The binder covers a patch of a cupin protein where strands meet loops. Aromatic side chains and a proline give this surface its nonpolar character, and acidic residues and lysines lie among them. The binder is an antibody Fv, and each chain is numbered sequentially as shown. Binder residues carry the prefix VH or VL, and residues without a prefix belong to the target. All structures and binding outcomes here come from computation, and none has been measured.

Target sequence: MEELEFSERIEKPWGHELIWAKSCSGDGYVGKILFIKAGHRLSFQYHEEKEETILVKSGTLYLETEGFVDKPEKRKVIKLEPGKTFYIAPFYTHRFMAEENDVELIEVSTTQLEDVVRLEDDYGR

Starting design: VH: QVQLVQSGAEVKKPGSSVKVSCKASGGHFNIYIINWVRQAPGQGLEWMGGIIVRYGTTNYAQKFQGRVTITADKSTSTAYMELSSLRSEDTAVYYCARSYSINPGHTPELDVWGQGTTVTVSS VL: QSVLTQPPSASGTPGQRVTISCSGSSSNIGRYTVNWYQQLPGTAPKLLIYDNDERASGVPDRFSGSKSGTSASLAISGLQSEDEADYYCAASENINGTIVFGGGIKLTVL

The predicted pose of the binder on its target:
């Protein structure tokens, strides 16, 4: 694996993120790579302003969603193989999950990196 | 629940213009793509164009290029479609419908529709 | 003339399985996912199937979609009288999110 250039590494309980691009010119943009360890998952969440598109670089991503908070759907899991993309609009609920294999995602987004509303807690709701 | 509510029916003369409104409620208008689809009596659905509300970016079907203008007003959560130089064949029901994204390999889903606005063009 | 070709009508009896076809080209169905819409008489269209085979919220399991090459199909099993409607396939033709519809197919439940 080639050594990656990046401006920031962020440790997470499920793995880590590398920010490899960030611009504040105009509306701005962020490019990052998410490394999700097998058997781990992110929170079930949405964003109020941030929008992003992910590309599955390696592993199989399981994306859990109930759709938009303003038009909820029955909770489902979408399986995304390497090469697949998925657009995550503001207010679209999502959780990234890795099962048997580590998952590597390339993400491009708008600049609102702190914009997270977490829905799932210890009550299991 | 998210809803799209359109302005009322219109009767127009040939050569005039019509502007149909589409007001969103119960959701987050700024993140929508608002699409306009028309249906002439007894005919199928025809996509006219759309606007990415957040950025004001428009895309029009070639058939309507030069005659259609789609705009959005974030402060009132309302999109507009204006069709100029009306002809009798523009008589149709005009629908607004939302989608969310333009992705490689994916077709935008029109998951919420307005009730439709009947526009009749006659002399 | 629609860019996507659908037969003008189809029919079936209650309980039967009906398949509704949609033919396109390499520039639309061959490259982009297919959505299906149901339109009951006098009403706005309703999203039925998206991403080729995913059911929209509230759509019964008896509706299913599929895509092969430049053609798509909507199957309705256990046909019911309320399934009598017009059905439209739709796909993009470019990365800018244009949408082309099939000409629509009138399904009659006998």
């Amino acid at each position: 694996m080639e050594e990656l250039e990046f401006s920031e590494r962020i440790e997470k309980p499920w793995g880590h993120e590398l920010i490899w691009a960030k611009s504040c010119s105009g509306d701005g943009y962020v490019g990052k790579i998410l490394f999700i360890k097998a058997g781990h998952r992110l929170s079930f969440q949405y964003h109020e302003e941030k929008e992003e598109t992910i590309l599955v670089k390696s592993g199989t991503l399981y994306l859990e969603t109930e759709g938009f908070v303003d038009k909820p759907e029955k909770r489902k899991v979408i399986k995304l193989e390497p090469g697949k993309t998925f657009y995550i609009a503001p207010f679209y609920t999502h959780r990234f999950m890795a099962e048997e294999n580590d998952v590597e995602l390339i993400e491009v987004s708008t600049t609102q990196l702190e914009d997270v509303v977490r829905l799932e807690d210890d009550y299991g709701r | 629940q998210v809803q799209l509510v359109q302005s009322g029916a219109e009767v127009k003369k040939p050569g005039s213009s019509v502007k149909v409104s589409c007001k969103a409620s119960g959701g987050h208008f700024n993140i929508y793509i608002i699409n306009w689809v028309r249906q002439a009596p007894g005919q199928g659905l025809e996509w006219m164009g759309g606007i990415i509300v957040r950025y004001g970016t428009t895309n029009y079907a070639q058939k309507f290029q030069g005659r259609v203008t789609i705009t959005a007003d974030k402060s009132t959560s309302t999109a507009y479609m204006e069709l100029s130089s009306l002809r009798s064949e523009d008589t149709a029901v005009y629908y607004c419908a939302r989608s969310y994204s333009i992705n490689p390999g994916h077709t935008p889903e029109l998951d919420v529709w307005g009730q439709g606005t009947t526009v009749t063009v006659s002399s | 003339q629609s860019v996507l070709t659908q037969p003008p009508s189809a029919s079936g009896t209650p309980g039967q399985r009906v398949t509704i076809s949609c033919s396109g080209s390499s520039s639309n169905i061959g490259r982009y996912t297919v959505n299906w819409y149901q339109q009951l008489p006098g009403t706005a269209p309703k999203l039925l199937i998206y991403d080729n085979d995913e059911r929209a919220s509230g759509v019964p399991d008896r509706f299913s979609g599929s895509k092969s090459g430049t053609s798509a199909s909507l199957a309705i099993s256990g046909l019911q009288s309320e399934d009598e409607a017009d059905y439209y396939c739709a796909a993009s033709e470019n990365i800018n999110g244009t949408i082309v519809f099939g000409g629509g197919i009138k399904l009659t439940v006998l």

In the starting design, VH Y32 and VH R98 make polar contacts with D70, as VH R54 and VH Y55 do with E51. VH Y100 rests on F68, VH H28 on F91, and VH I31 across F68, P90 and F91. VH S101 and VH N103 lie against Y87, while VL Y50 hydrogen-bonds to K76.

Trial 1 makes VH Y100F in CDR-H3, which is predicted to be advantageous. The tyrosine lay against F68, and the phenylalanine keeps that contact while also reaching K71. Nearby, VH H28 gains backbone and side-chain hydrogen bonds to D70, and VH Y32 settles against the same residue. In exchange, VH R98 loses its salt bridge to D70, VH D111 its backbone hydrogen bond to K71, and VH V112 its contact with K71. A ring without the hydroxyl may sit more comfortably against this loop. The mutation is carried forward.

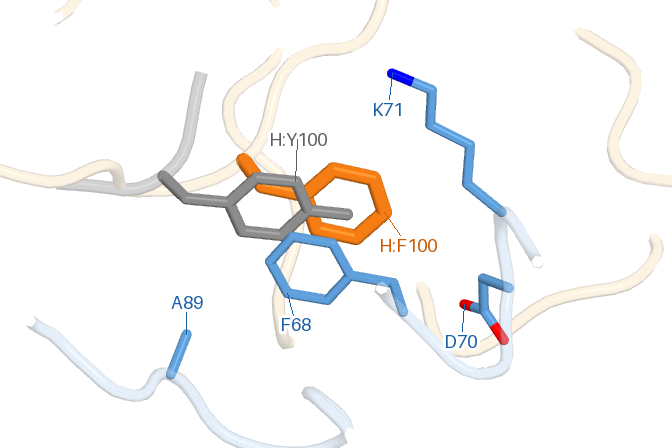
VH Y100F is shown with F68, D70, K71 and A89, with the old side chain in gray, the new one in orange and target residues in blue. The close-ups each come from a single predicted structure, whose polar contacts are dashed; the description keeps to bonds found in a majority of the models.

Trial 2 combines VH Y55K/S101L, and the pair is predicted to be advantageous. In CDR-H2, VH Y55 touched and hydrogen-bonded to E51, whereas the lysine only grazes it, although its charge suits an acidic neighbour. In CDR-H3, leucine lies on Y87 as serine did, offering the ring more nonpolar surface. Contact with P90 passes from VH I31 to VH R54. Either mutation could account for the gain, and both join the best design so far.

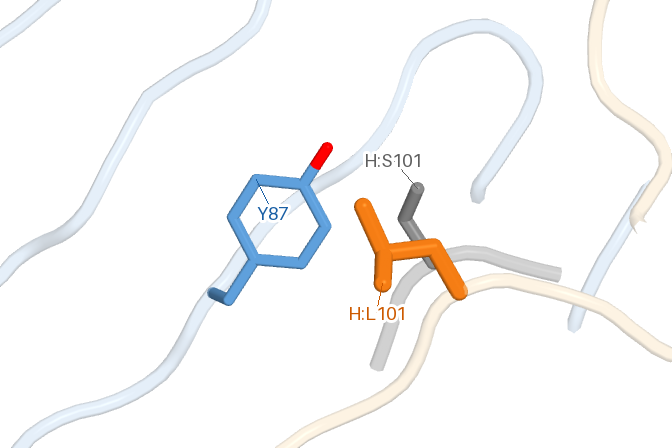
VH S101L is shown beside target Y87.

In trial 3, VH F100V is predicted to be severely damaging. The phenylalanine spanned F68, D70 and K71, but with valine the binder cannot be placed reliably on the target, so there are no new contacts to interpret. A short, branched side chain probably cannot cover the loop as the ring does. VH F100 stays.

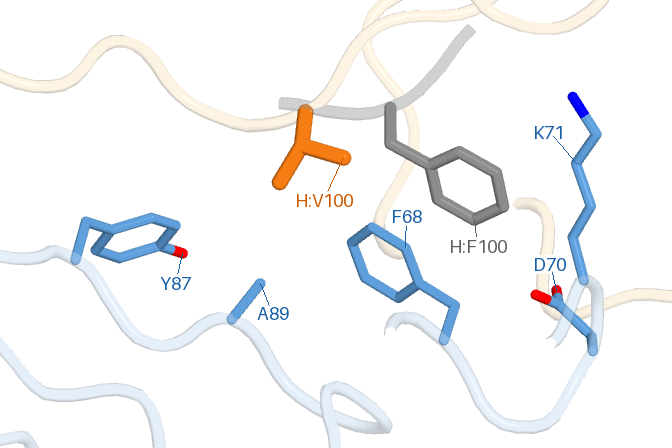
VH F100V is shown with target F68, D70, K71, Y87 and A89.

Trial 4 tests VH F100M, also predicted to be strongly damaging. Methionine reaches F68 but not D70 or K71. VH Y32 no longer presses against D70 and VH N103 leaves F86, although VH D111 gains a salt bridge to K71. Taken with the tyrosine and valine results, this suggests that the site prefers a flat, nonpolar ring and that hydrophobicity alone is insufficient. The mutation is dropped.

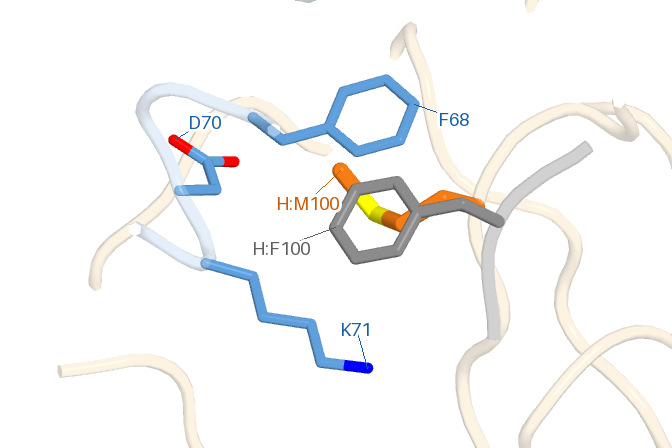
VH F100M is shown with target F68, D70 and K71.

Trial 5, VH S99A in CDR-H3, is predicted to be damaging. Neither residue makes lasting contact with the target. Elsewhere, VH R54 loses its contact with P90 and VH D111 pairs with K71. The serine hydroxyl may help shape the loop next to VH F100, but the contacts do not establish a cause. Serine is retained.

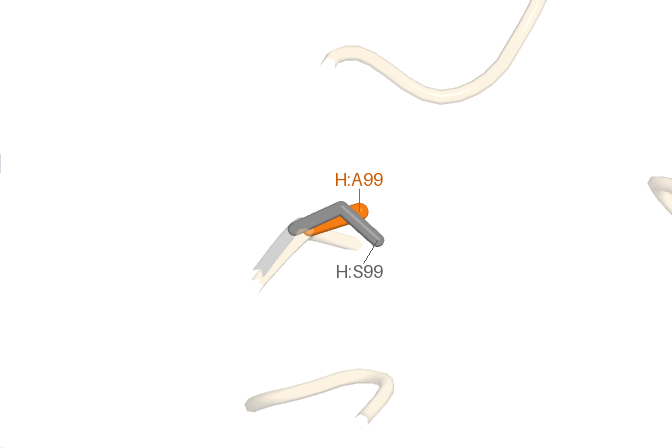
VH S99A is shown, with no target residue near enough to be drawn.

In trial 6, VH N30S is predicted to be tolerated, with essentially no change. This CDR-H1 position has no stable contact with the target before or after, which may be why one small polar residue can replace another. The best design so far keeps its asparagine.

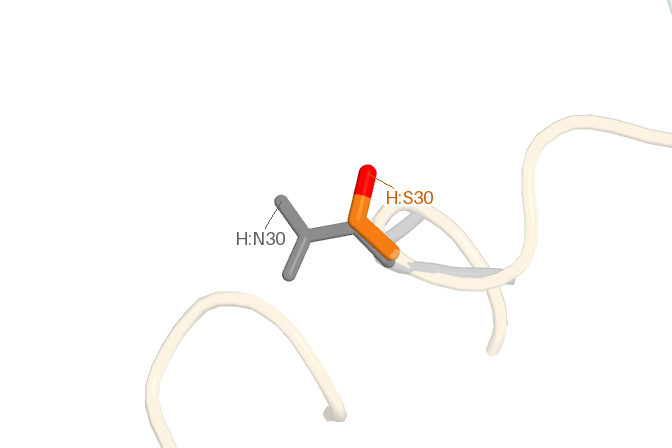
VH N30S is shown, with no target residue within drawing range.

Trial 7 pairs VH L101A/N103G, a combination predicted to be highly damaging. Alanine still touches Y87, as leucine did. VH N103, however, lay along F86 and Y87 and hydrogen-bonded to the Y87 backbone, while glycine only brushes Y87. A new salt bridge from VH D111 to K71 and the removal of a close approach between the acidic VH E109 and E73 do not compensate. A weaker hold on the target strand is a plausible cause, though the pair does not separate the two mutations. Neither is kept.

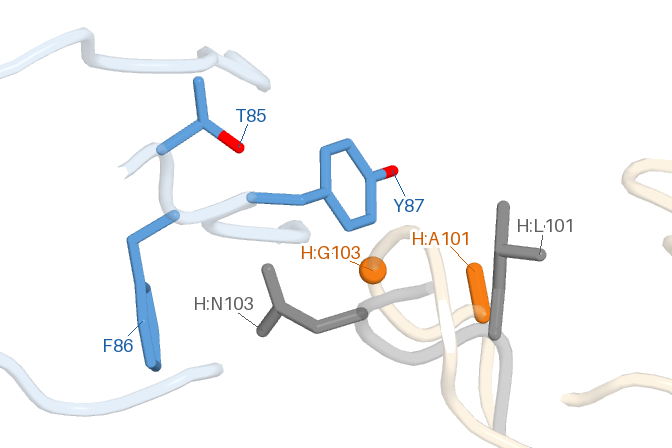
VH L101A/N103G is shown with target T85, F86 and Y87.

Trial 8 introduces VH Y32F/R54H and is predicted to be strongly damaging. Without its hydroxyl, the CDR-H1 ring loses the hydrogen bond to D70 and scarcely meets that residue. In CDR-H2, arginine formed a salt bridge with E51, hydrogen-bonded to Y87 and leaned on P90, whereas the shorter, mostly neutral histidine offers only a hydrogen bond to E51. VH I31 gains contact with F68 and P90, and VH D111 pairs with K71. Each mutation gives up an interaction suited to an acidic residue, so both may contribute, and both are set aside.

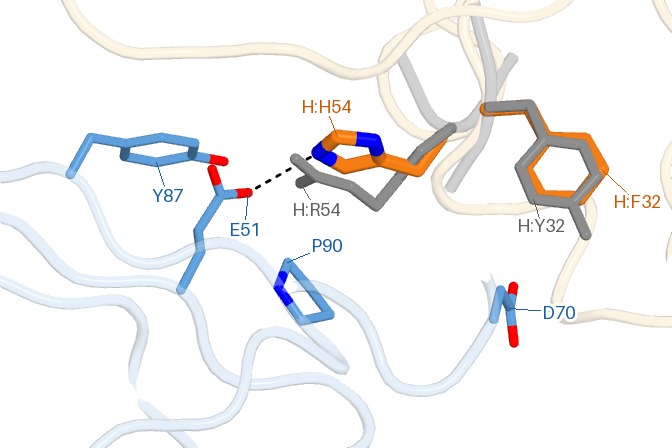
VH Y32F/R54H is shown with target E51, D70, Y87 and P90.

In trial 9, VH L101W is predicted to be damaging. Tryptophan rests on Y87 just as leucine does, so the contacts leave the result unexplained. The larger, rigid side chain finds no additional partner and may be harder to accommodate. Leucine remains.

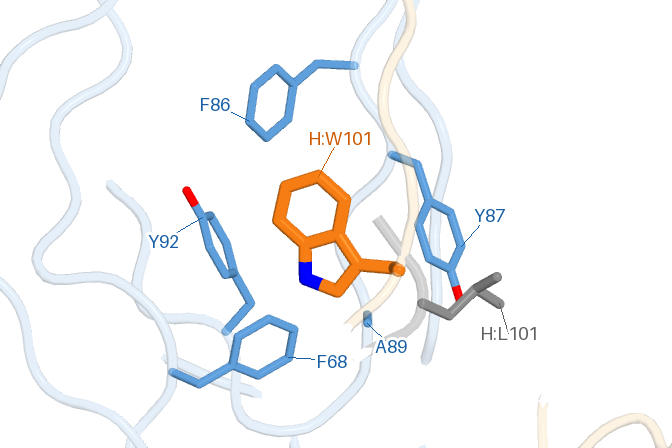
VH L101W is shown with target F68, F86, Y87, A89 and Y92.

Trial 10, VH H28Y/F100V, is predicted to be severely damaging. In CDR-H1, VH H28 hydrogen-bonded to D70 and touched both it and F91, while VH F100 covered F68, D70 and K71. The variant yields no trustworthy bound arrangement. Because VH F100V did the same alone, this trial says little about tyrosine at VH position 28. Neither mutation is adopted.

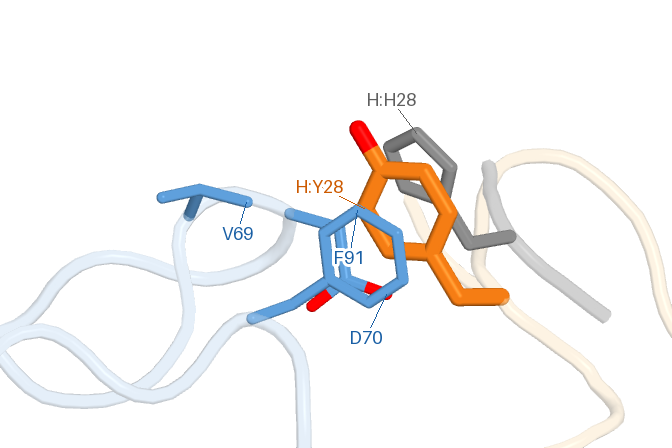
VH H28Y is shown with target V69, D70 and F91.

Trial 11 makes VH N103M, which is predicted to be highly damaging. Methionine still lies against F86 and Y87, but the hydrogen bond to the Y87 backbone is gone. The salt bridge between VH D111 and K71 appears again. The result suggests that this strand needs a polar partner for its backbone, which nonpolar contact cannot replace, and that reading also fits the glycine variant in trial 7. Asparagine stays.

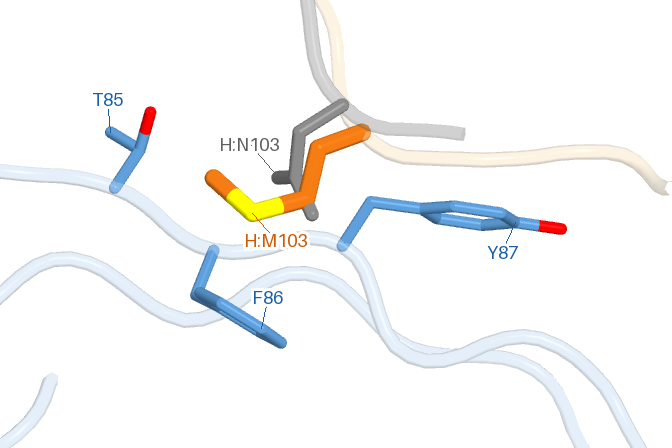
VH N103M is shown with target T85, F86 and Y87.

In trial 12, VL E54D in CDR-L2 is predicted to be tolerated, leaving the design about level with the best so far. The mutation shortens the side chain and preserves its charge, and neither version consistently reaches the target. It is not carried forward.

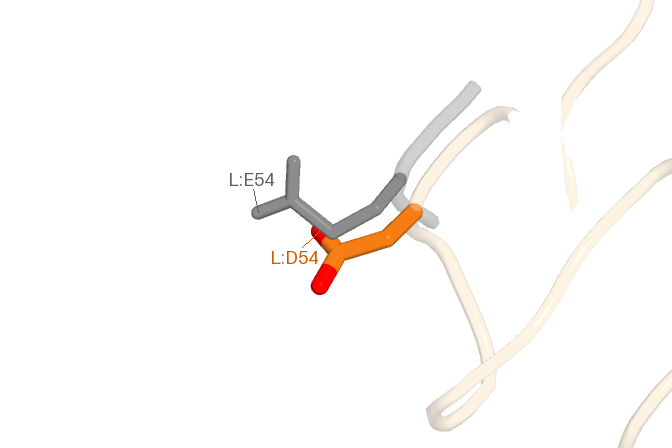
VL E54D is shown, with no target residue close enough to appear.

Trial 13 tests VH G27H, predicted to be severely damaging. The glycine only skims D70, yet with histidine there is no dependable model of the complex. Glycine may provide the room or backbone flexibility that lets its CDR-H1 neighbour, VH H28, meet D70. The best design so far is unchanged.

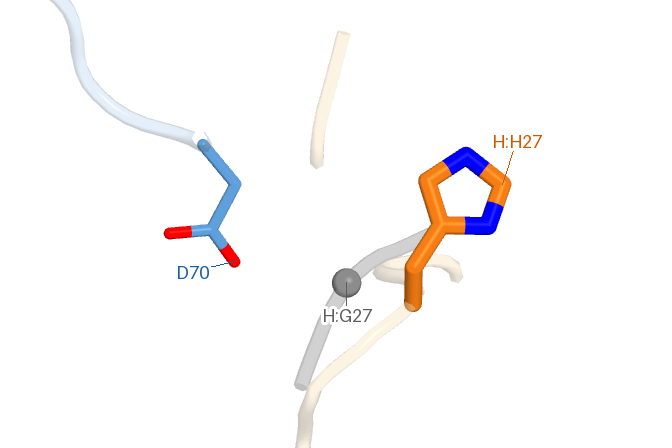
VH G27H is shown beside target D70.

Trial 14, VH I102R in CDR-H3, is predicted to be advantageous. Isoleucine made only glancing contact with Y87, and arginine comes close to K76, a like charge, so its own contact does not explain the gain. The favorable changes appear elsewhere: VH E109 comes to rest on K71, and VL Y50 hydrogen-bonds to K71 and lies against E73. The arginine may act indirectly, adjusting how CDR-H3 and VL meet this loop. It becomes part of the best design so far.

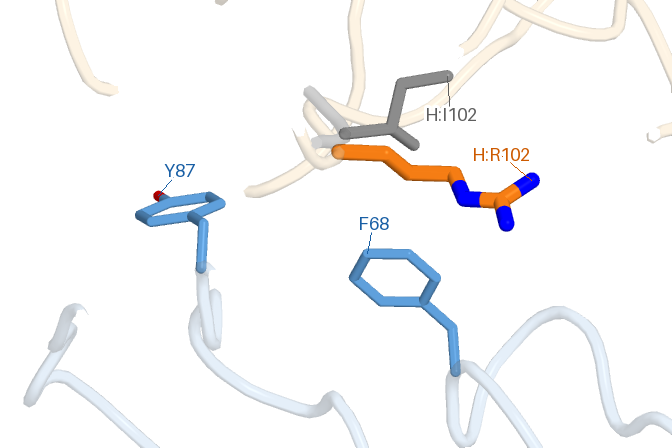
VH I102R is shown with target F68 and Y87.

In trial 15, VH R102V is predicted to be damaging. Valine removes the positive charge near K76 but makes no persistent contact itself, and VL Y50 loses its hydrogen bond to K71. That bond is absent with both isoleucine and valine, which supports an indirect role for arginine. VH R102 is retained.

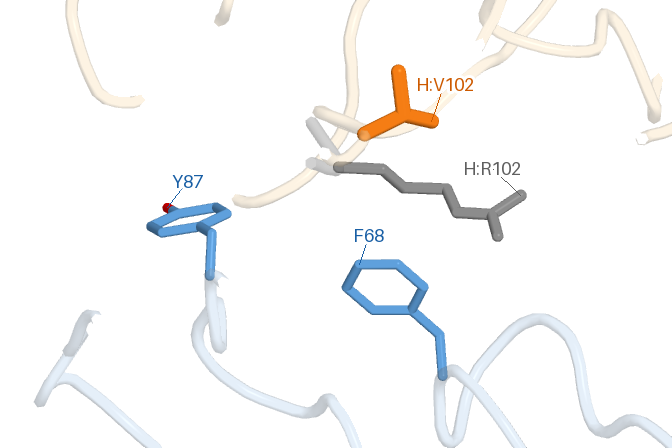
VH R102V is shown with target F68 and Y87.

Trial 16 combines VH H28L/L101F and is predicted to be strongly damaging. VH L28 keeps the backbone hydrogen bond to D70 and still touches D70 and F91, but it cannot reproduce the histidine's side-chain hydrogen bond. VH F101 meets Y87, as leucine did. VH F100 loses contact with D70 and VL Y50 its hydrogen bond to K71, although VH R98 gains a salt bridge to D70. The missing histidine bond, the added bulk over Y87, or both could be responsible. Neither mutation is kept.

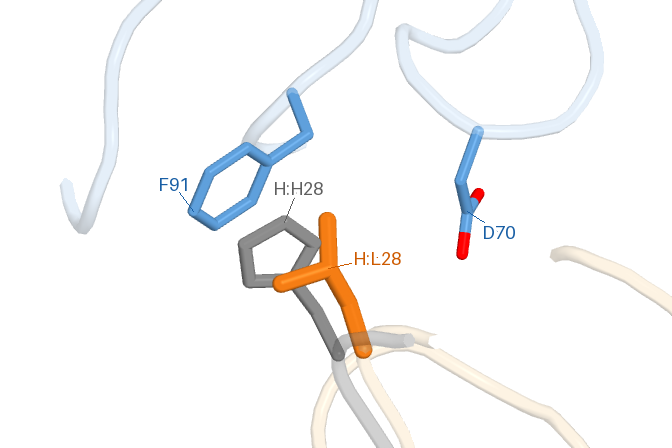
VH H28L is shown with target D70 and F91.

The best design overall is that of trial 14, which carries VH Y55K/Y100F/S101L/I102R. It is predicted to be far better than the start, and its interface is modelled with confidence.

Final design: VH: QVQLVQSGAEVKKPGSSVKVSCKASGGHFNIYIINWVRQAPGQGLEWMGGIIVRKGTTNYAQKFQGRVTITADKSTSTAYMELSSLRSEDTAVYYCARSFLRNPGHTPELDVWGQGTTVTVSS VL: QSVLTQPPSASGTPGQRVTISCSGSSSNIGRYTVNWYQQLPGTAPKLLIYDNDERASGVPDRFSGSKSGTSASLAISGLQSEDEADYYCAASENINGTIVFGGGIKLTVL

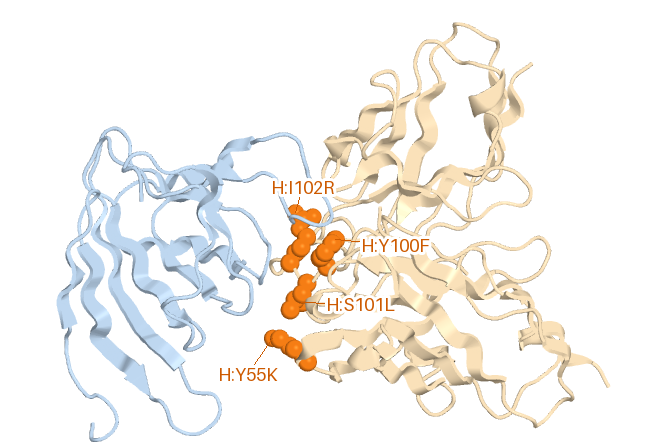
The whole final complex is shown with the target in pale blue, the binder in pale orange and the side chains that differ from the start as orange spheres.

The predictions favor a binder that meets the loop containing F68, D70 and K71 with both a nonpolar ring and hydrogen-bond donors. Phenylalanine is the best residue tried at VH position 100, while VH H28 and VH Y32 supply bonds to D70. On the strand at F86 and Y87, they favor the amide of VH N103 for the target backbone and a moderately sized nonpolar residue, VH L101, over the Y87 ring. E51 is met by positive charge, with VH R54 and VH K55 both forming salt bridges in the final model. VH positions 28, 32, 54 and 55 were changed only in pairs, so their individual importance is less certain. Arginine is preferred to isoleucine or valine at VH position 102, apparently by helping VL Y50 engage K71.

Conservative changes at VH N30 and VL E54 make little predicted difference, but VH G27 and VH S99 are best left alone despite having little or no target contact. The predictions disfavor losing the ring at VH position 100, placing tryptophan at VH position 101, and trading the hydrogen bond of VH N103 for nonpolar contact. A new salt bridge is not enough to justify such a trade, since the one between VH D111 and K71 arises repeatedly in variants predicted to bind less well.